Researcher: The target is N-acetylglutamate synthase of the GNAT family, possibly just one domain: MIIRRASDDDAEALTALITAAYAPYQHLGLPPVAEGVADDITRHYVWVAEVAGVVRGGIVLIMSGDAYIANLAVHPDAGGQGIGSALISKACDLARCAGFEEIGLATHVGMTETQAFYRRLGWIETGHEGLRAYFKKDL

The starting minibinder is: MTLEVRAEEDGHVFDMILEVEDDRAVGLEVYVDGEPVKNAMIASSEEGTAEVLIYHEGELYDFFVDLNQ

The two are predicted to dock like this:
């Protein structure tokens, strides 16, 4: 598995991957999570996981203010291979290298399996706002 | 042992000075265009390789270094 910076050439594959990953959660009324990927690649720290030359996951890290994971997706066909935890670990390393002491994220309160995943990785819930649950991890 | 590695990326020259013990990187100094930088780390080092992260002027650089060559 190779974790590398995304380029503009990854935008289409990453958009399709995010769409596939969030398809089971359409009933939650999520925002359009797969829109603006090319803009994210240009404006933020977007990294992808390649397995056998195929992009299987991606992460969007924002550090323009606080360090914050704006999106994480793993292709449903590639689940259970540690791709999500590897992408999270990379984002934490990047934020630590940039001098941040903590990193945050938010997820939908209805995505309980995702919340359990973050708790297993040592993230701590810090609160709720509307339908968003907020988590942080010390760096 | 001390290993010096030079890379060029994004119009910058990166000089990475690594302290190597038992086939792993255990120390790091980084210069960008001849100036020392503090926002740099060894992200991982396994059997003859090291991953070096550098944050410089709002950009992130990720280098994989062969410690044997």
């Amino acid at each position: 598995m190779i974790i590398r910076r995304a380029s503009d050439d990854d935008a289409e594959a990453l958009t399709a991957l995010i769409t596939a990953a969030y398809a089971p959660y359409q009933h939650l009324g999520l925002p359009p999570v797969a829109e603006g990927v090319a803009d994210d690649i240009t404006r933020h720290y977007v990294w992808v996981a390649e397995v056998a030359g195929v992009v299987r996951g991606g992460i969007v890290l924002i550090m323009s203010g606080d360090a914050y994971i704006a999106n994480l997706a793993v292709h449903p066909d590639a689940g259970g291979q540690g791709i999500g935890s590897a992408l999270i670990s990379k984002a934490c390393d990047l934020a630590r290298c940039a001098g941040f002491e903590e990193i945050g994220l938010a997820t939908h309160v209805g995505m309980t399996e995702t919340q359990a995943f973050y708790r297993r990785l040592g993230w701590i819930e810090t609160g709720h706002e509307g339908l968003r649950a907020y988590f942080k991890k010390d760096l | 042992m001390t290993l010096e590695v030079r890379a060029e990326e994004d119009g910058h020259v990166f000089d990475m000075i690594l302290e190597v013990e038992d086939d792993r990187a255990v120390g790091l100094e980084v210069y960008v265009d001849g100036e020392p930088v503090k926002n740099a780390m060894i992200a991982s080092s396994e059997e003859g390789t090291a991953e070096v992260l550098i944050y410089h002027e709002g950009e992130l650089y990720d280098f994989f270094v062969d410690l044997n060559q």

Modeller: All structures and effects on binding here are computed, from a prediction model's judgement of the interface, rather than measured.

Researcher: What does changing the binder's M to R at position 41 do?

Modeller: Predicted binding is weaker. M41, on strand 4, rests against the target's helical C97, whereas the variant cannot be placed reliably. A positive charge may suit that nonpolar contact poorly.

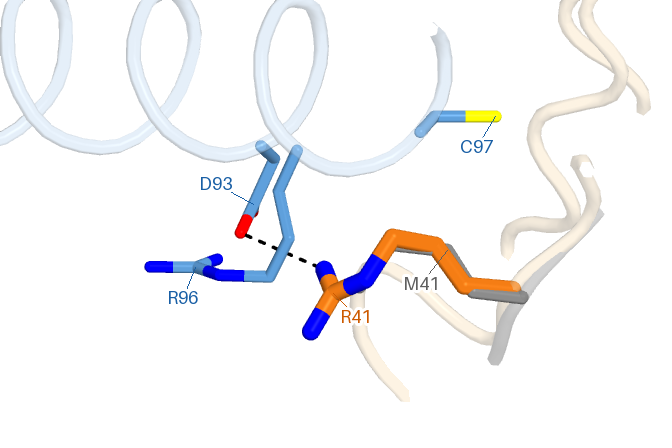
M to R at position 41 near target D93, R96 and C97, with the old side chain gray, the new orange and target residues blue. Dashes in these pictures mark polar contacts in a single prediction; the text follows the consensus of the predictions, so the two can differ.

Researcher: And Y to M at position 55?

Modeller: Computed binding goes down. Y55, on strand 5, covers the target's C97 and A98. Methionine leaves the pose uncertain, perhaps because a flexible chain cannot replace a broad ring.

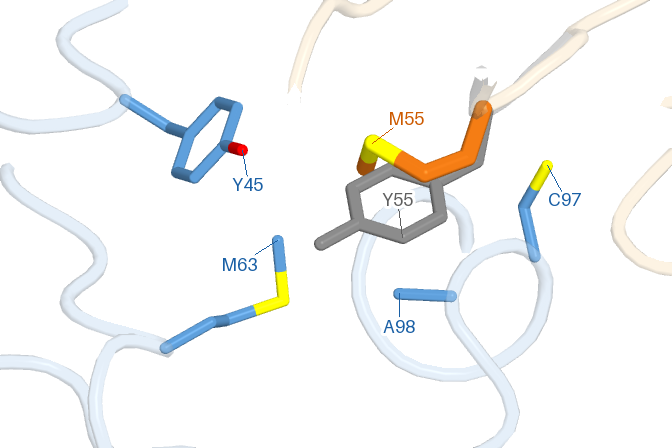
Y to M at position 55, with target C97 and A98.

Researcher: What about L to Q at position 53?

Modeller: Predicted binding is far weaker, with no dependable pose. L53, also on strand 5, nestles against the target helix at D93, L94 and C97. Burying a polar amide there is probably costly.

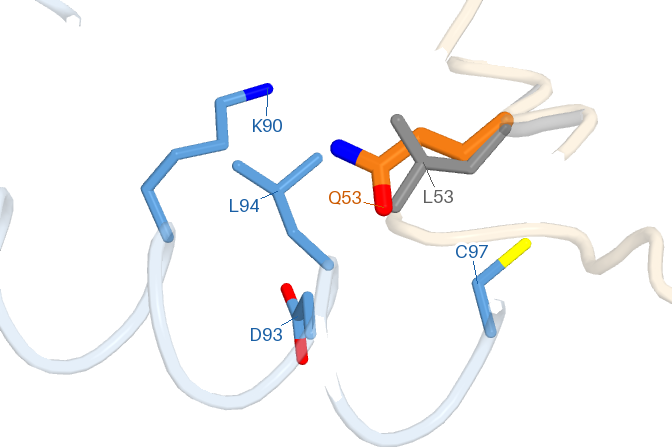
L to Q at position 53, overlaid on the earlier pose, with target D93, L94 and C97.

Researcher: How does E to Q at position 51 fare?

Modeller: It is disfavored by the calculation. The binder's E51 forms a salt bridge with the target's K90. Glutamine is similar in size but neutral, and the docking becomes uncertain, suggesting that the charge matters.

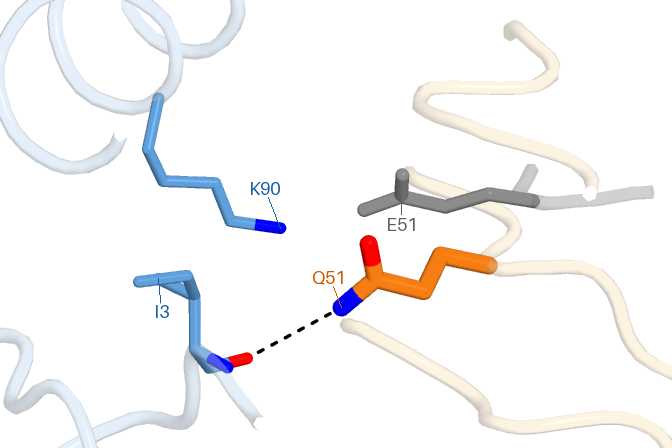
E to Q at position 51, with target I3 and K90.

Researcher: What happens with N to D at position 39?

Modeller: Computed binding drops sharply, and no trustworthy pose emerges. The binder's loop residue N39 only grazes target C97, A98 and G99, so contacts hardly explain this. Possibly a negative charge is unwelcome by the helix's end, where backbone carbonyls point outward.

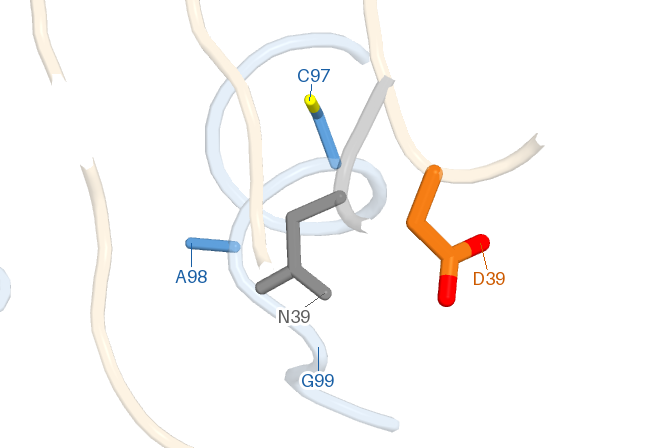
N to D at position 39, with target C97, A98 and G99.

Researcher: Suppose we combine R to E at position 6, M to Y at position 41 and A to G at position 43?

Modeller: Predicted binding is weaker, and the placement is doubtful. In the incumbent, the best design so far, R6 has no consistent contact, M41 meets target C97 and A43 brushes target D93. No single change can be blamed.

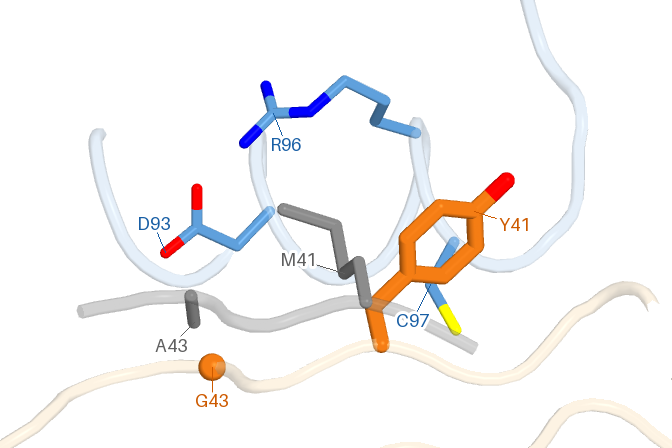
M to Y at position 41 and A to G at position 43, with target D93, R96 and C97.

Researcher: What about Y to H at position 55?

Modeller: The calculation disfavors it and settles on no clear pose. Histidine keeps a ring, but a smaller, more polar one. Like methionine, it may cover the target's C97 and A98 less well than tyrosine.

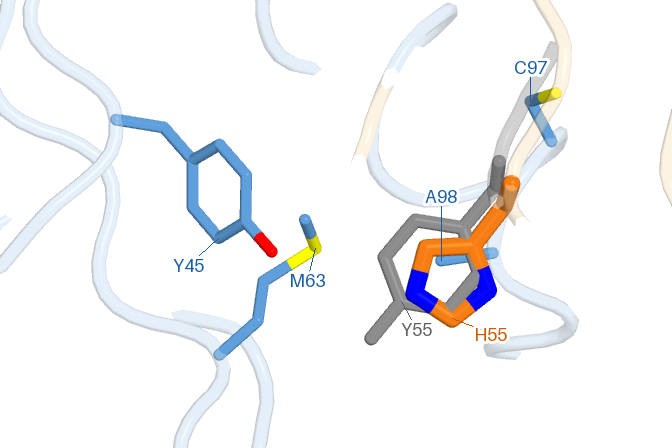
Y to H at position 55, with target C97 and A98.

Researcher: And N to V at position 39, E to G at position 59 and L to Y at position 60 together?

Modeller: Predicted binding is much weaker, without a reliable pose. N39 and E59 touch the target only lightly, while L60, on strand 6, lies against target Y45, M63 and L94. Tyrosine could crowd that site, or glycine loosen the strand, but the effects cannot be separated.

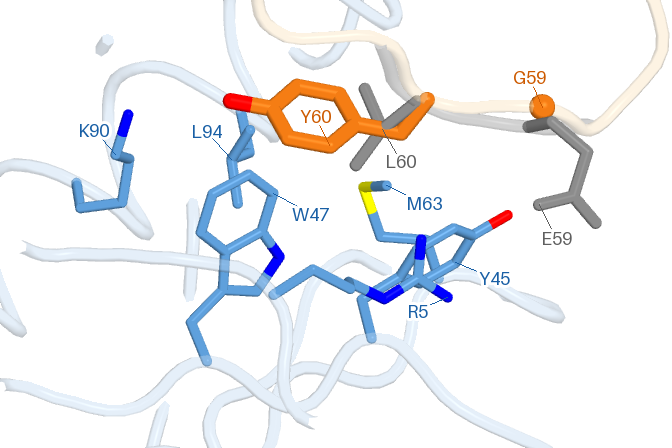
L to Y at position 60 and E to G at position 59, overlaid on the earlier pose, with target R5, Y45, M63 and L94.

Researcher: What does L to I at position 60 do?

Modeller: Predicted binding is stronger, and this variant becomes the incumbent. Isoleucine keeps the target's Y45 and L94 but lets go of M63, while the binder's E59 gains a salt bridge to target R5. Branching near the backbone suits strands, which may help position that neighbor.

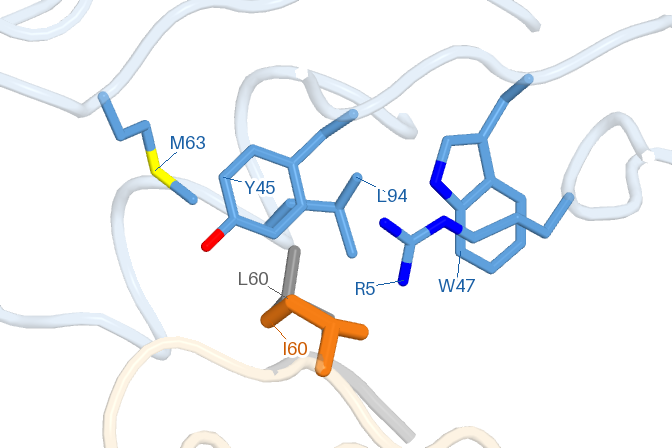
L to I at position 60, with target R5, Y45, M63 and L94.

Researcher: How about S to Q at position 44?

Modeller: Computed binding is about the same, so the incumbent stays. Neither side chain at this strand 4 position keeps in contact with the target.

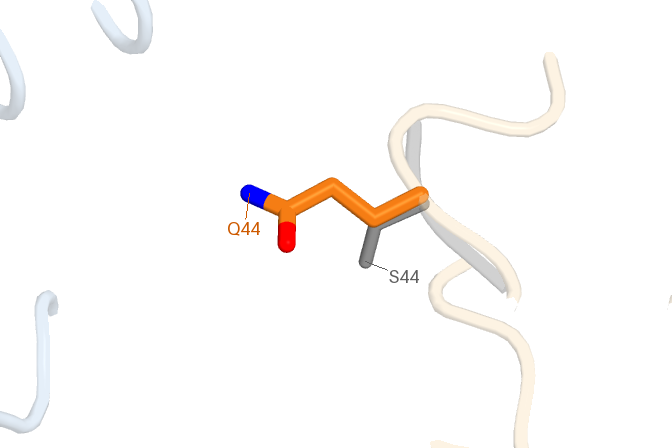
S to Q at position 44, with no target residue near enough to draw.

Researcher: And L to D at position 53?

Modeller: It is strongly disfavored by the calculation, with the docking unresolved. Aspartate probably loses leucine's nonpolar contact with target L94 and C97, and would put a like charge beside target D93.

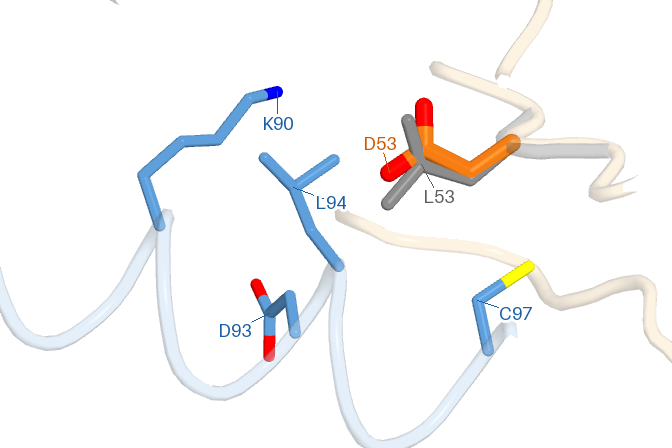
L to D at position 53, overlaid on the earlier pose, with target D93, L94 and C97.

Researcher: What about A to I at position 40?

Modeller: Predicted binding is essentially unchanged, and the change is not kept. Both residues merely skim the target's C97, so the extra bulk apparently goes unused.

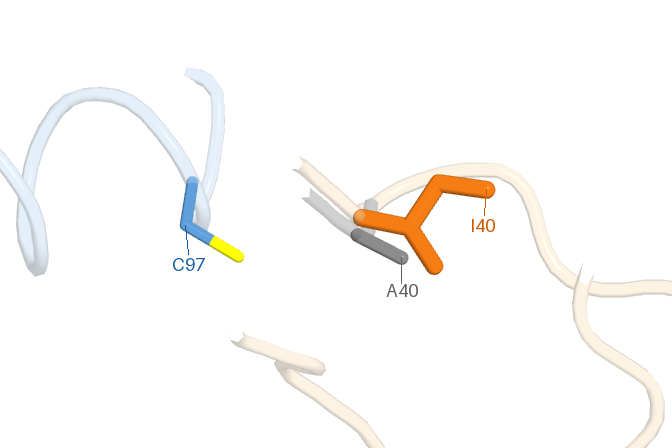
A to I at position 40, with target C97.

Researcher: What comes of D to G at position 22, M to L at position 41 and G to M at position 58?

Modeller: Computed binding goes up, and all three enter the incumbent. Position 41 shifts from target D93 and C97 to R96 and C97. Loop position 58 keeps its backbone hydrogen bond to target Y45, and position 22 still has no steady contact. The salt bridges from binder E59 to target R5 and binder D62 to target K90 disappear, so contacts do not readily explain the gain, and no one change earns the credit.

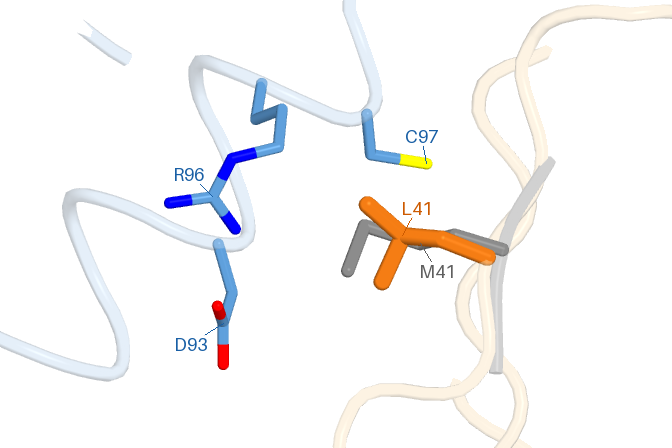
M to L at position 41, with target D93, R96 and C97.

Researcher: And A to S at position 40, A to L at position 43 and L to Y at position 53?

Modeller: Computed binding falls steeply, leaving no credible pose. Both alanines are marginal to the interface, whereas L53 sits on target D93, L94 and C97. Larger side chains at 43 or 53 might hold that helix away, though neither is isolated here.

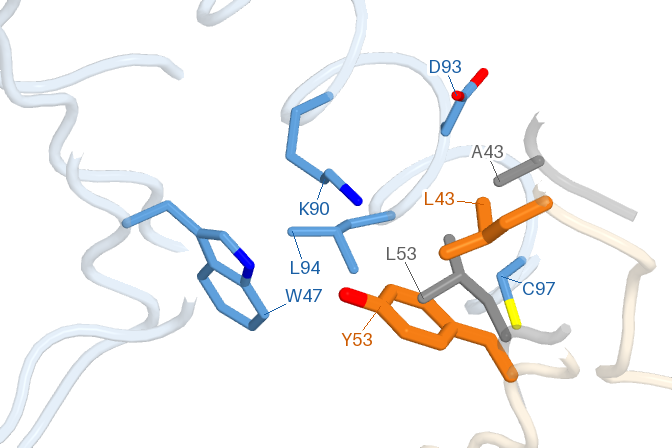
L to Y at position 53 and A to L at position 43, with target D93, L94 and C97.

Researcher: How about L to I at position 41, E to Q at position 51 and I to E at position 60?

Modeller: The calculation strongly disfavors the set and cannot place it confidently. It reshapes the contact with target R96 and C97, removes the charge facing K90, and adds one where I60 meets target Y45 and L94. Only the change at 51 is already known to be disfavored alone.

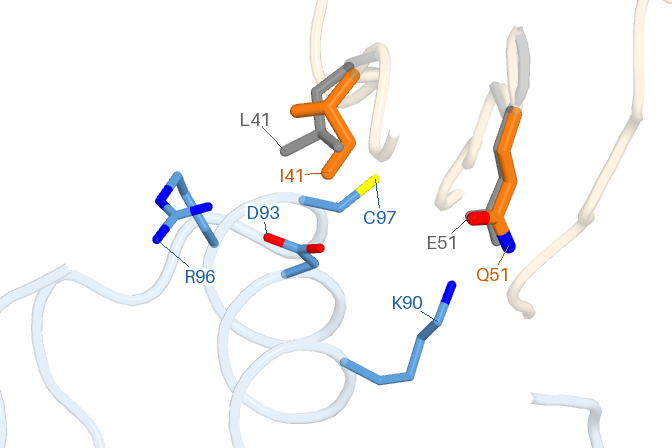
L to I at position 41 and E to Q at position 51, overlaid on the earlier pose, with target K90, R96 and C97.

Researcher: What about L to Y at position 41, L to F at position 53 and Y to R at position 55?

Modeller: Predicted binding is far weaker, and the arrangement is uncertain. All three original residues touch the target's C97. Two new rings and a charge may overcrowd that patch, but their separate shares are unknown.

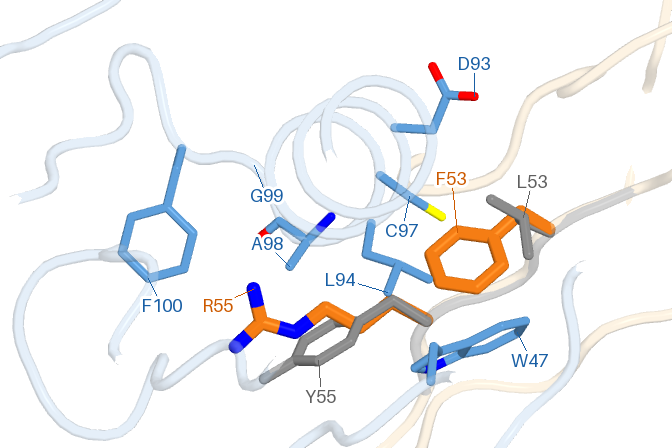
L to F at position 53 and Y to R at position 55, with target L94, C97 and A98.

Researcher: And S to Q at position 44 on the current incumbent?

Modeller: Computed binding again holds level, so serine stays. Neither residue engages the target consistently.

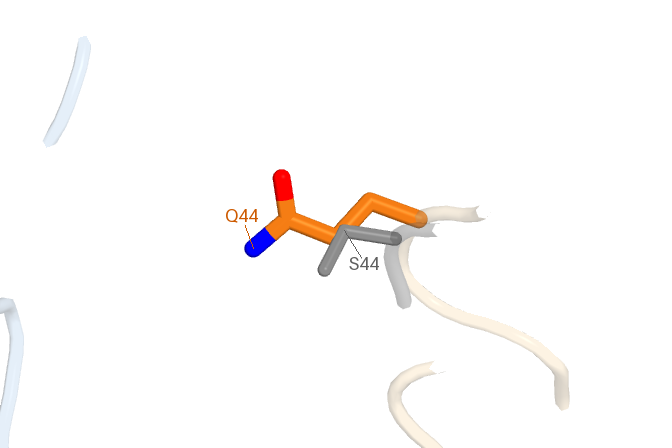
S to Q at position 44, with no target residue within drawing range.

Researcher: What does D to A at position 62 do?

Modeller: Predicted binding is weaker. D62, on strand 6, leans on the target's W47, which alanine scarcely reaches. The incumbent already lacks this position's salt bridge to target K90, so lost packing is the likelier cause.

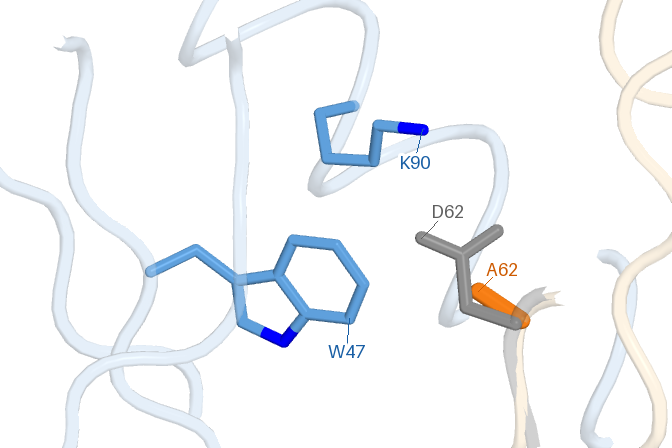
D to A at position 62, with target W47 and K90.

Researcher: And D to Q at position 62?

Modeller: It is favored by the calculation and carried forward. Glutamine retains the contact with target W47 and adds a hydrogen bond to the backbone of target I3, probably thanks to its longer reach. The binder's E59 regains its salt bridge to target R5, and I60 now meets W47 too.

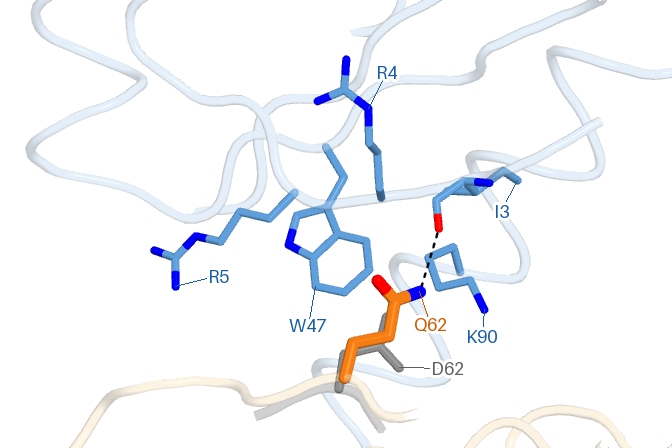
D to Q at position 62, with target I3, R5 and W47.

Researcher: Which design comes out best overall?

Modeller: That one, with a confident interface and far stronger predicted binding than the start. It carries G22, L41, M58, I60 and Q62: MTLEVRAEEDGHVFDMILEVEGDRAVGLEVYVDGEPVKNALIASSEEGTAEVLIYHEMEIYQFFVDLNQ

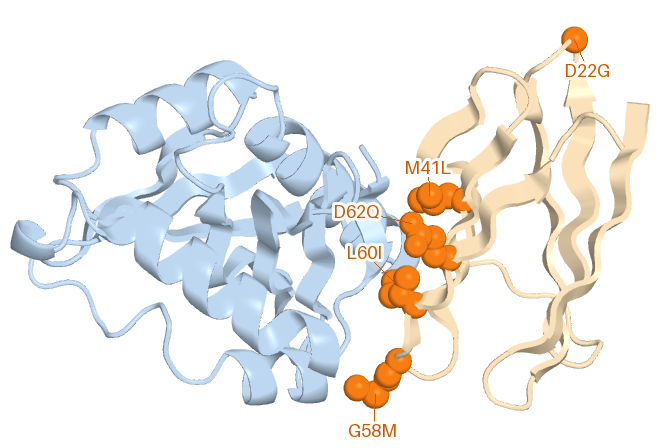
The final complex, target pale blue and binder pale orange, with side chains that differ from the start as orange spheres.

Researcher: What does this target want from a binder?

Modeller: The predictions favor close packing along the target helix from D93 to A98, using leucine at binder position 53, tyrosine at 55 and a nonpolar residue such as leucine at 41. They favor isoleucine at 60, against target Y45, W47 and L94, and glutamine at 62, reaching W47 and the I3 backbone.

Around that core, the modelled interface has binder glutamates 51 and 59 pairing with target K90 and R5, binder N39 hydrogen-bonding to the target's A98 backbone, and the backbone at 58 to target Y45.

The calculations argue against polar or charged residues at 53, arginine at 41, aspartate at 39, neutralizing 51, smaller side chains at 55 and alanine at 62. Aromatic rings at 41, 53 and 60 appear only in disfavored combinations, so that warning is less certain.